Q: The target is a bacterial anti-sigma factor antagonist, with this sequence: MSLKVNVEEKSGDVFVFTMAGSIDSDTYKILDDKVMPILDAGAKVAIFDMGGVEYISSMGLNTIFKVQRSLDKTNGTFMMTNIQPQVKKVFDIVKALPSMKVFETIEEVDAYLYKIQQDELEKGNRPL

The starting minibinder is: SDELEKKFKEVIKNPDEDRYKSVILVMLQYPDESFEEVIKIMVKAFKEEGKEIDMEYFKQFFDPKELKIIEDALNNN

Predicted starting complex, target first:
């Protein structure tokens, strides 16, 4: 089993992580090693594009919740999109999705990101 | 830890068919703990409550390496 994680900086504090493969006990560290240094450096928004993720195990779920908790501590935003049906079943079983910002498409993510950037400008803050 | 074991016992005592889903939810509340340590505590809680583990149900959430850790913990308790 393998996992590829590519990162794109959309803006100074906004990062998109595009994943392909499996997130399991063999690969969860690949995800952790890619994401956590960026969050520790102060990223405000992390977006997981899960479109290429075909499988997730309990260790994969644990890593996802670790990322969410890290951003929650810094008042950041964690979003996921393009979750495949078989992976979504795992999230549904553990009732994880109601507490997470999950979107079906990248277009919906972009719309939400635009909304939070407008909210920050109205407060007199820097855009994300 | 004592808090994690208590949480496992609370969800394991319930005769609800969602018991295993609740066990997974408890595990996810401790993302910084080692998987092996969490599993040892879970297995201890099942044994102390006199409840058997349905390994076929666990196959939905655990990969082969994770299942091996669970099986080893069952055999060592």
């Amino acid at each position: 089993m393998s996992l590829k994680v590519n990162v794109e900086e959309k803006s100074g504090d906004v990062f998109v992580f595009t994943m392909a493969g499996s997130i399991d006990s063999d690969t969860y560290k690949i995800l952790d090693d890619k994401v956590m240094p960026i969050l520790d450096a102060g990223a405000k928004v992390a977006i997981f594009d899960m479109g290429g993720v075909e499988y997730i195990s309990s260790m994969g779920l644990n890593t996802i919740f670790k990322v969410q908790r890290s951003l929650d501590k810094t008042n950041g935003t964690f979003m996921m999109t393009n979750i495949q049906p078989q992976v979504k079943k795992v999230f549904d079983i553990v009732k994880a999705l109601p507490s997470m910002k999950v979107f079906e498409t990248i277009e919906e993510v972009d719309a939400y990101l635009y909304k939070i950037q407008q909210d920050e400008l109205e407060k007199g803050n820097r855009p994300l | 830890s004592d808090e994690l074991e208590k949480k496992f016992k609370e969800v394991i005592k319930n005769p609800d068919e969602d018991r295993y889903k609740s066990v997974i939810l408890v595990m996810l509340q401790y993302p910084d703990e080692s998987f092996e340590e969490v599993i040892k505590i879970m297995v201890k809680a099942f044994k102390e409550e006199g409840k058997e583990i349905d390994m076929e149900y666990f196959k939905q959430f655990f990969d082969p390496k994770e299942l091996k850790i669970i099986e080893d913990a069952l055999n060592n308790n």

A: All structures and outcomes here come from a prediction model's reading of the interface, not from laboratory measurement.

Q: What happens when the binder's aspartate 18 goes to histidine, aspartate 32 to glutamate, phenylalanine 62 to arginine and glutamate 66 to methionine?

A: The predicted effect is strongly negative, so the starting design remains the reference. There, Glu66 in helix 5 hydrogen-bonds to target Ser57, Ser58 and the Met59 backbone, which methionine cannot reproduce. Loop residue Phe62 rests on target Ser58, while the aspartates only graze the target. Losing the hydrogen bonds is a plausible cause, but the variant has no reliable pose.

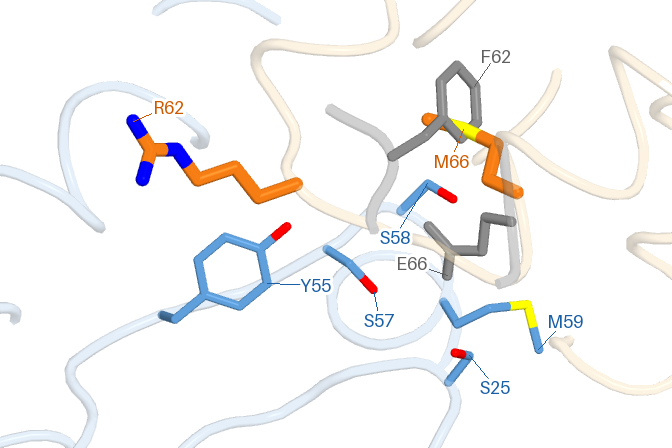
Glutamate 66 to methionine and phenylalanine 62 to arginine, overlaid on the earlier pose near target Ser57, Ser58 and Met59, with old side chains gray, new ones orange and target residues blue. In every panel, a dashed line is a polar contact in that particular model; the discussion ignores those that don't recur across predictions.

Q: What about isoleucine 24 to threonine, aspartate 32 to glutamate, phenylalanine 35 to leucine and lysine 65 to alanine?

A: This is expected to hurt. In the reference, Ile24 in helix 2 touches target Val94, Phe35 in helix 3 touches target Met59, and Lys65 forms a salt bridge with target Asp26. Smaller side chains could weaken all of these, though the model cannot place this variant with confidence.

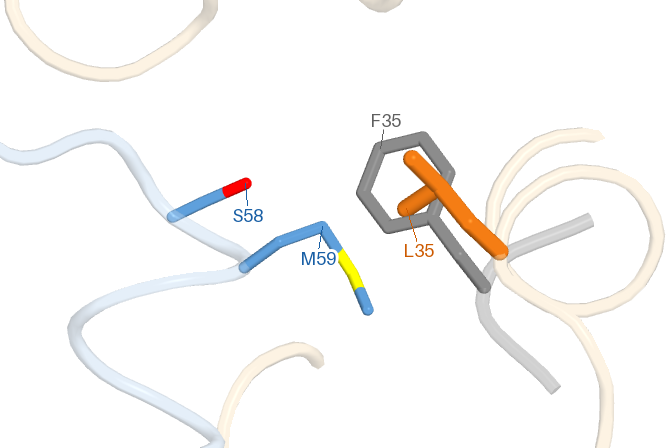
Phenylalanine 35 to leucine, beside target Ser58 and Met59.

Q: And leucine 25 to lysine with aspartate 32 to histidine?

A: The pair outperforms in silico and becomes the reference. His32, in helix 3, lies against target Tyr28, Asp32, Met59 and Lys66, and its backbone hydrogen-bonds to target Asn62. The old aspartate hardly reached the target, and a ring without negative charge may suit this partly acidic patch better. Lys25 in helix 2 meets target Ala96 and Leu97, so either replacement could contribute.

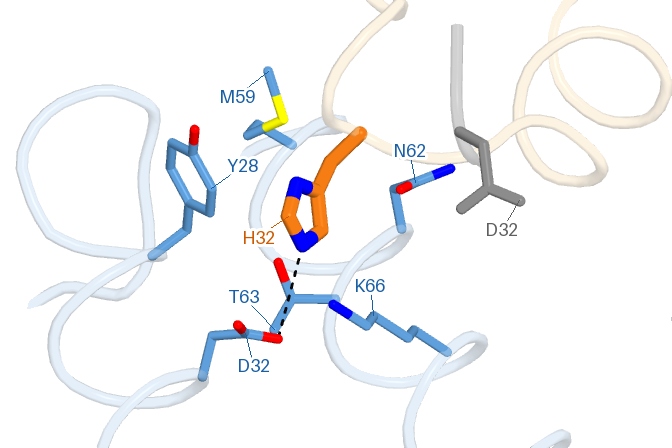
Aspartate 32 to histidine, with the old binder overlaid on the new pose, near target Tyr28, Asp32, Met59 and Lys66.

Q: How about lysine 25 to tyrosine, leucine 28 to valine, proline 31 to arginine and aspartate 63 to asparagine?

A: The calculation strongly disfavors them and finds no dependable pose. Leu28 in helix 2 normally fills a largely hydrophobic patch around target Leu61, Phe65 and Val94, where valine may fall short. Loop residue Asp63 hydrogen-bonds to target Ser25 and Ser57, and neutral asparagine may do so less well.

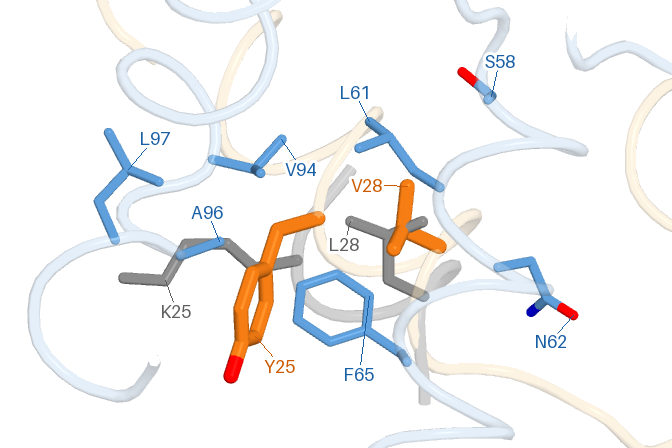
Leucine 28 to valine and lysine 25 to tyrosine, near target Leu61, Phe65, Val94 and Leu97.

Q: What comes of aspartate 2 to glutamate, lysine 21 to arginine, methionine 27 to leucine and phenylalanine 62 to methionine?

A: They are predicted to be tolerated, with no gain, so the reference stays. Arg21 in helix 2 reaches target Lys95, although that brings like charges together, and Met62 loosens the contact with target Ser58. Neither Glu2 nor Leu27 holds a steady contact.

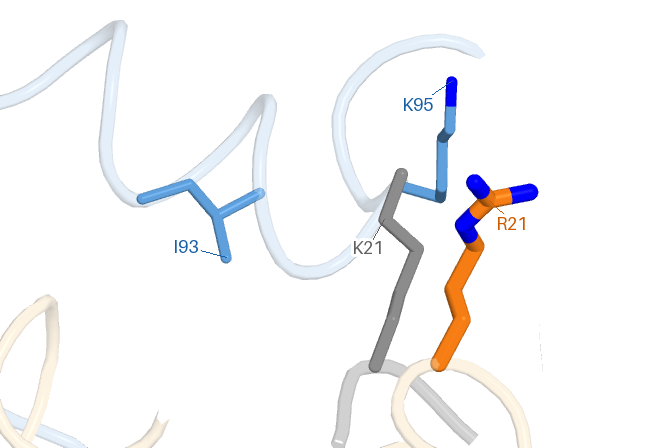
Lysine 21 to arginine, beside target Ile93 and Lys95.

Q: And lysine 25 to methionine with leucine 28 to isoleucine?

A: The predicted effect is neutral, and neither is kept. Ile28 still covers target Leu61, Phe65 and Val94 and retains the backbone hydrogen bond to target Asn62, while Met25 shifts onto Val94. Similar hydrophobic coverage probably explains the similar result.

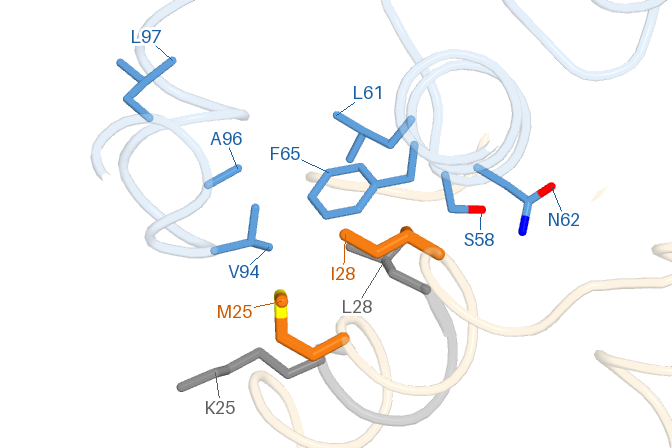
Leucine 28 to isoleucine and lysine 25 to methionine, near target Leu61, Phe65 and Val94.

Q: What of tyrosine 30 to valine, histidine 32 to alanine, lysine 40 to arginine and isoleucine 70 to valine?

A: These are expected to make little difference, and the reference is unchanged. Loop position 30 bonds to target Asn62 through its backbone, which valine preserves, and positions 40 and 70 have no lasting contact. Ala32 keeps only target Tyr28, suggesting that histidine's wider contacts are dispensable in this combination.

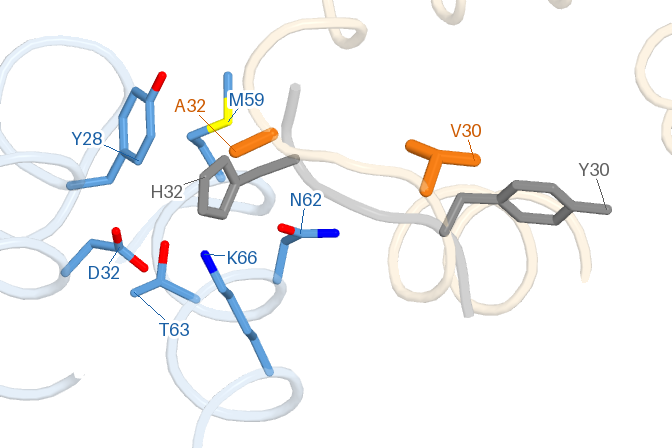
Histidine 32 to alanine and tyrosine 30 to valine, near target Tyr28, Met59 and Asn62.

Q: Suppose lysine 21 goes to methionine, phenylalanine 35 to isoleucine, glutamine 60 to asparagine and aspartate 63 to tryptophan?

A: That is predicted to be very damaging, and the binder's placement becomes uncertain. Bulky tryptophan is unlikely to reproduce Asp63's hydrogen bonds to target Ser25 and Ser57. Isoleucine also removes the ring that spans target Ser58, Met59 and Asn62. Lys21 and Gln60 have only glancing contacts to lose.

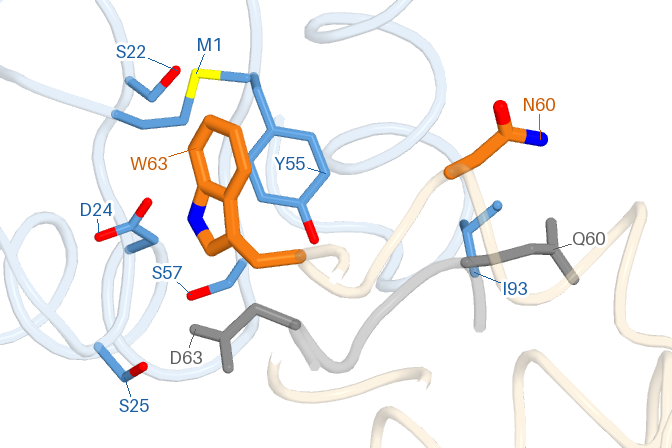
Aspartate 63 to tryptophan and glutamine 60 to asparagine, with target Asp24, Ser25, Tyr55, Ser57 and Ile93.

Q: How do lysine 25 to valine, glutamine 29 to threonine, aspartate 63 to histidine and glutamate 66 to leucine fare?

A: They underperform badly in silico, leaving no trustworthy pose. Both carboxylates that engage target Ser25, Ser57 and Ser58 disappear together. Serine hydroxyls and backbone amides are good partners for acidic side chains, so dismantling this network is a likely cause.

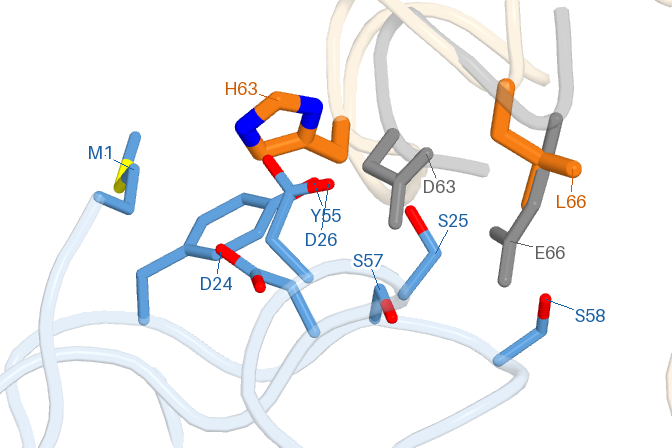
Aspartate 63 to histidine and glutamate 66 to leucine, near target Ser25, Ser57 and Ser58.

Q: And lysine 25 to asparagine, phenylalanine 35 to leucine, phenylalanine 61 to isoleucine and glutamate 66 to tyrosine?

A: A large negative effect is predicted, with no settled pose. In the reference, Phe61 in helix 4 leans on target Val90 and Ile93 and makes a backbone-to-backbone hydrogen bond with target Ser58. Isoleucine could disturb that fit, but Phe35's ring and Glu66's carboxylate are lost too, so blame cannot be assigned.

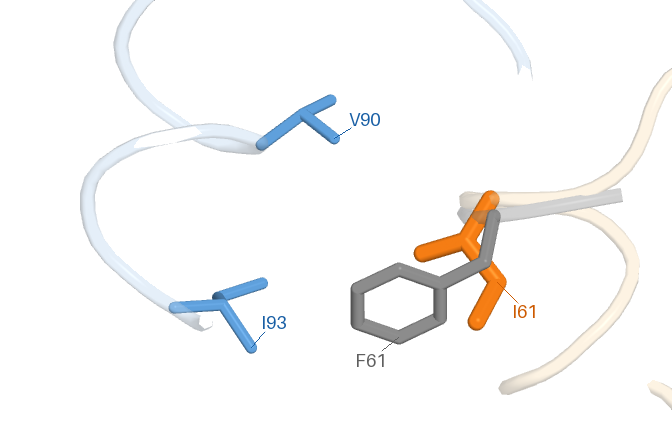
Phenylalanine 61 to isoleucine, overlaid on the earlier pose beside target Val90 and Ile93.

Q: What about lysine 21 to glutamate, proline 31 to isoleucine, histidine 32 to proline and phenylalanine 35 to leucine?

A: The calculation disfavors this variant. Glu21 gains a salt bridge with target Lys95, and Ile31 reaches target Met59 and Asn62. However, Pro32 gives up nearly all of histidine's contacts, and Leu35 keeps only Met59. Since alanine is tolerated at 32, proline's backbone constraints or the missing phenylalanine ring may matter more than losing histidine.

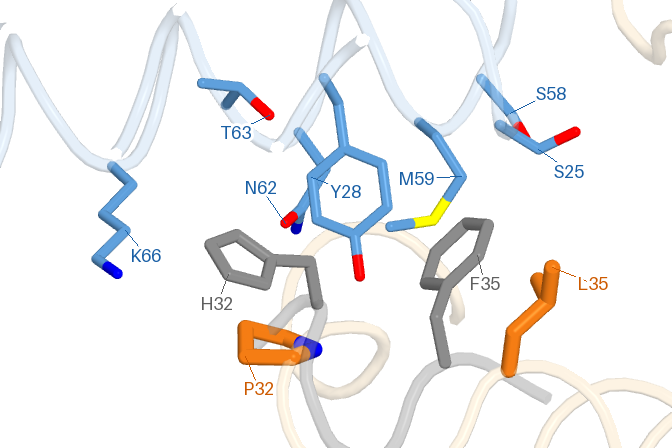
Histidine 32 to proline and phenylalanine 35 to leucine, near target Tyr28, Ser58, Met59 and Asn62.

Q: And leucine 28 to methionine with lysine 65 to methionine?

A: These are expected to hurt. Met28 stays on target Leu61 and Phe65 but loses Val94, Leu97 and the backbone bond to Asn62. Uncharged Met65 cannot form the salt bridge with target Asp26. Either loss could account for the result.

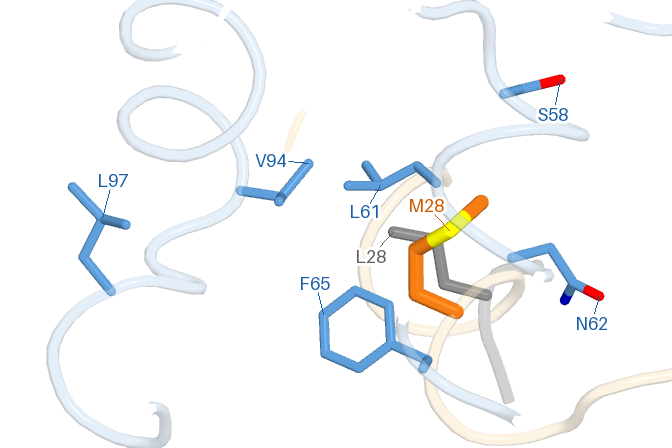
Leucine 28 to methionine, near target Leu61, Asn62, Phe65, Val94 and Leu97.

Q: What follows from leucine 28 to phenylalanine, phenylalanine 61 to asparagine, phenylalanine 62 to tyrosine and glutamate 66 to proline?

A: Severe damage is predicted, and no convincing pose emerges. Asparagine puts a polar group where Phe61 meets hydrophobic target Val90 and Ile93. Proline removes Glu66's side-chain hydrogen bonds and may distort helix 5, so the effect of the new rings cannot be separated out.

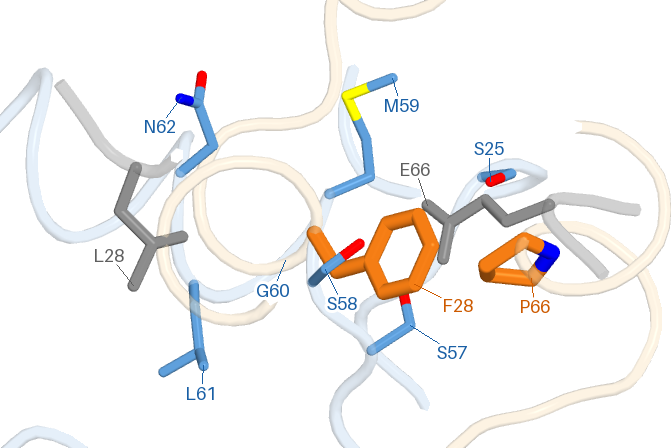
Leucine 28 to phenylalanine and glutamate 66 to proline, overlaid on the earlier pose near target Ser57, Ser58 and Leu61.

Q: How about lysine 21 to arginine, isoleucine 24 to leucine, tyrosine 30 to valine and phenylalanine 62 to methionine?

A: The calculation favors this set, which becomes the reference. Leu24 settles against target Val94, which isoleucine only brushes in the previous reference, and Arg21 meets target Lys95. Binder Met27's backbone and His32's side chain now hydrogen-bond to target Asn62. The other replacements all appear in earlier neutral variants, which hints at Leu24 without isolating it.

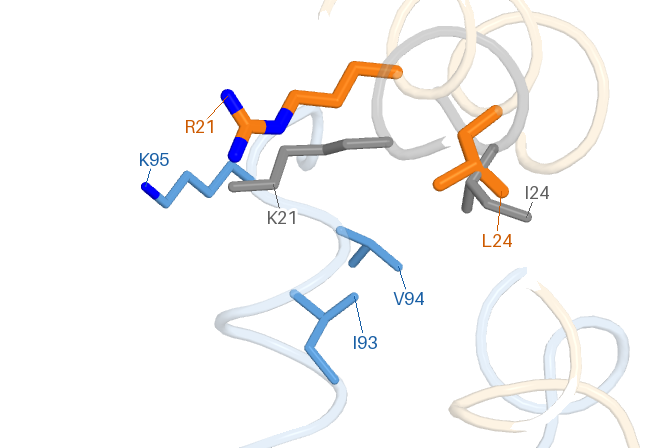
Lysine 21 to arginine and isoleucine 24 to leucine, beside target Ile93, Val94 and Lys95.

Q: And leucine 24 to lysine, phenylalanine 35 to tyrosine, tyrosine 57 to phenylalanine and glutamate 66 to threonine?

A: This variant underperforms by a wide margin in silico, and its pose is unresolved. Lysine would bring a charge to hydrophobic target Val94, near target Lys95. Threonine is probably too short for Glu66's hydrogen bonds, and tyrosine adds a hydroxyl to a ring already seated against the target.

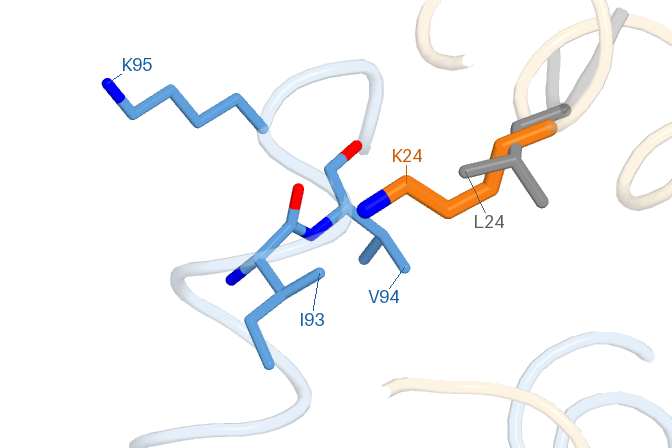
Leucine 24 to lysine, overlaid on the earlier pose near target Ile93, Val94 and Lys95.

Q: What of lysine 25 to arginine, leucine 28 to tryptophan, histidine 32 to phenylalanine and tyrosine 57 to asparagine?

A: They are predicted to be tolerated but bring no advantage, so the reference holds. Trp28 extends to target Val90 and Ile93, hydrogen-bonds to target Ser58 and keeps the backbone bond to Asn62. Arg25 bonds to the backbone of target Ile93. These gains may be offset as Phe32 covers less than histidine and Leu24 leaves target Val94.

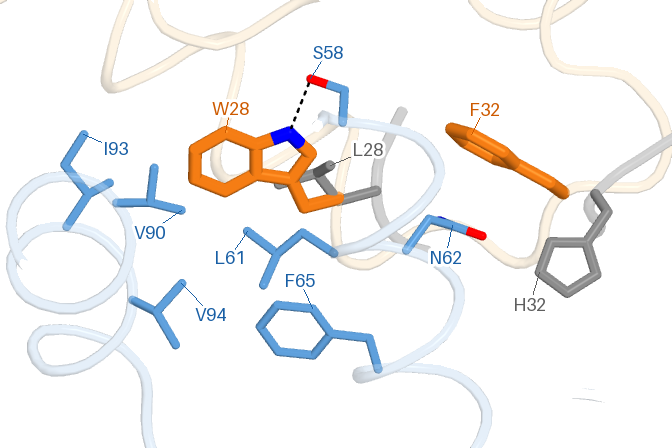
Leucine 28 to tryptophan and histidine 32 to phenylalanine, with target Ser58, Asn62, Phe65 and Ile93.

Q: And arginine 21 to leucine, leucine 28 to phenylalanine, glutamine 60 to glutamate and methionine 62 to phenylalanine?

A: The predicted effect is sharply negative, despite a new salt bridge between Glu60 and target Lys89. Phe28 still touches target Leu61, Phe65 and Val94, but both it and His32 lose their hydrogen bonds to target Asn62. Tryptophan is accommodated at 28, so shape seems a likelier problem than size, if this position is responsible.

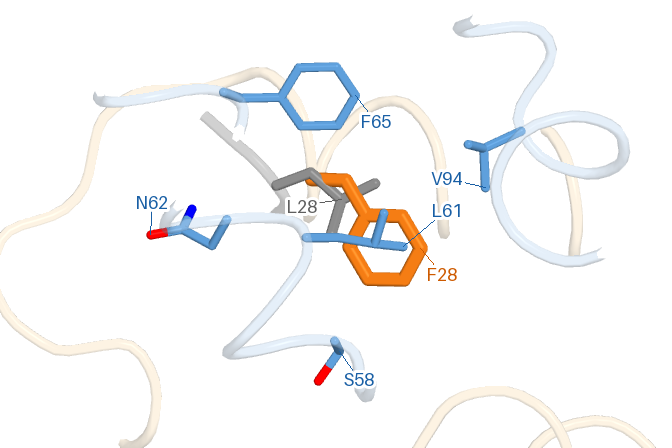
Leucine 28 to phenylalanine, near target Leu61, Asn62, Phe65 and Val94.

Q: How do aspartate 2 to glutamate, serine 22 to leucine, valine 38 to alanine and glutamate 48 to aspartate fare?

A: They are predicted to be advantageous and are carried into the reference. None of these positions, spread over helices 1 to 3, steadily touches the target, so direct contacts do not explain the gain. Helix 2 may sit a little differently, since Arg21 and Lys25 now reach target Val94 and Leu24 reaches target Ser58.

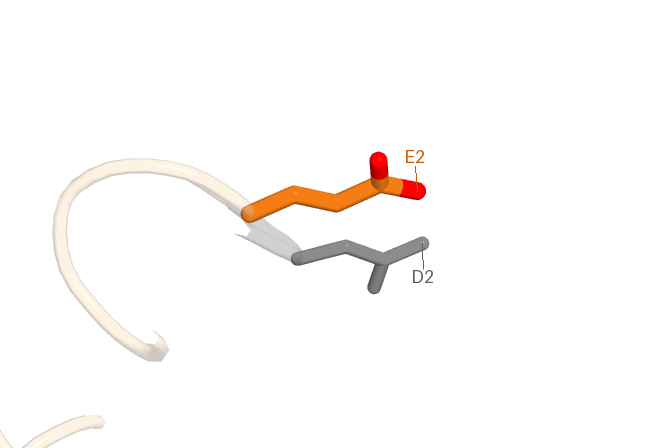
Aspartate 2 to glutamate, with no target residue close enough to be drawn.

Q: What about leucine 28 to serine, phenylalanine 35 to asparagine, phenylalanine 61 to leucine and lysine 65 to isoleucine?

A: These are expected to hurt greatly. Ser28 retains only target Phe65, and Asn35 only target Met59, probably because small polar side chains cover these surfaces poorly. Ile65 forfeits the salt bridge with target Asp26. Leu61 preserves phenylalanine's contacts, making it a less obvious cause.

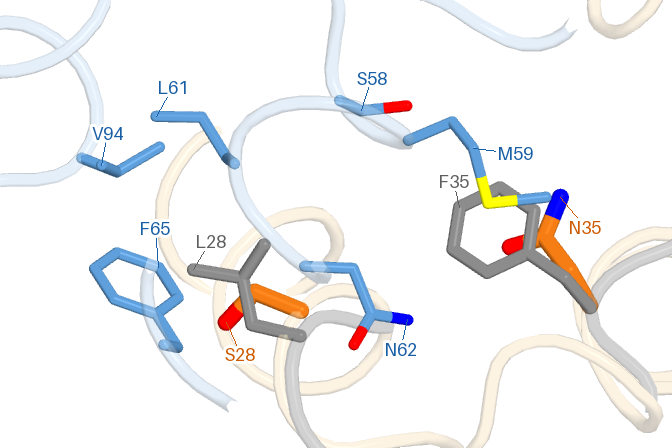
Leucine 28 to serine and phenylalanine 35 to asparagine, near target Met59, Leu61, Phe65 and Val94.

Q: Which design is best overall?

A: The reference that combines the three favored sets far outperforms the start in silico, with a confidently modelled interface. Its sequence is: SEELEKKFKEVIKNPDEDRYRLVLKVMLQVPHESFEEAIKIMVKAFKDEGKEIDMEYFKQFMDPKELKIIEDALNNN

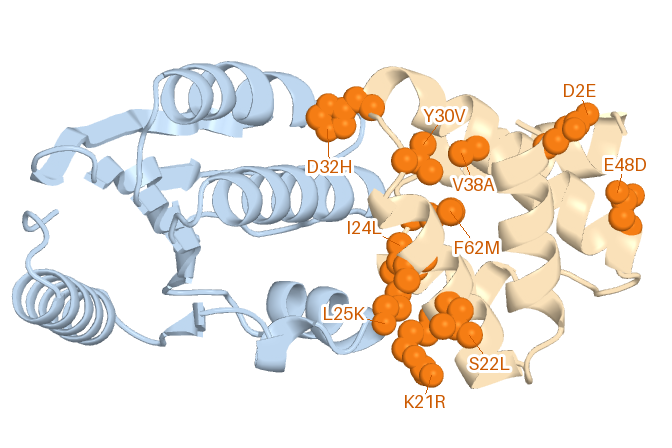
The whole final complex, with the target pale blue, the binder pale orange and side chains that differ from the start as orange spheres.

Q: What does this target want from a binder?

A: The predictions favor hydrophobic cover for target Leu61, Phe65, Ile93 and Val94, supplied by binder Leu24, Leu28 and Phe61. Isoleucine or tryptophan can serve at 28 in some combinations. Phe35 covers target Met59, with His32 a useful but replaceable neighbor, while the backbone at binder positions 27, 28 and 30 hydrogen-bonds to target Asn62.

At the polar end, they favor binder Asp63 and Glu66 against target Ser25, Ser57 and Ser58, and binder Lys65 opposite target Asp26. Every variant replacing Phe35, Phe61, Asp63, Lys65 or Glu66 is disfavored, though always alongside other replacements. The calculations argue against removing those charges, putting polar side chains on the hydrophobic patch, or trading established packing and hydrogen bonds for a peripheral salt bridge.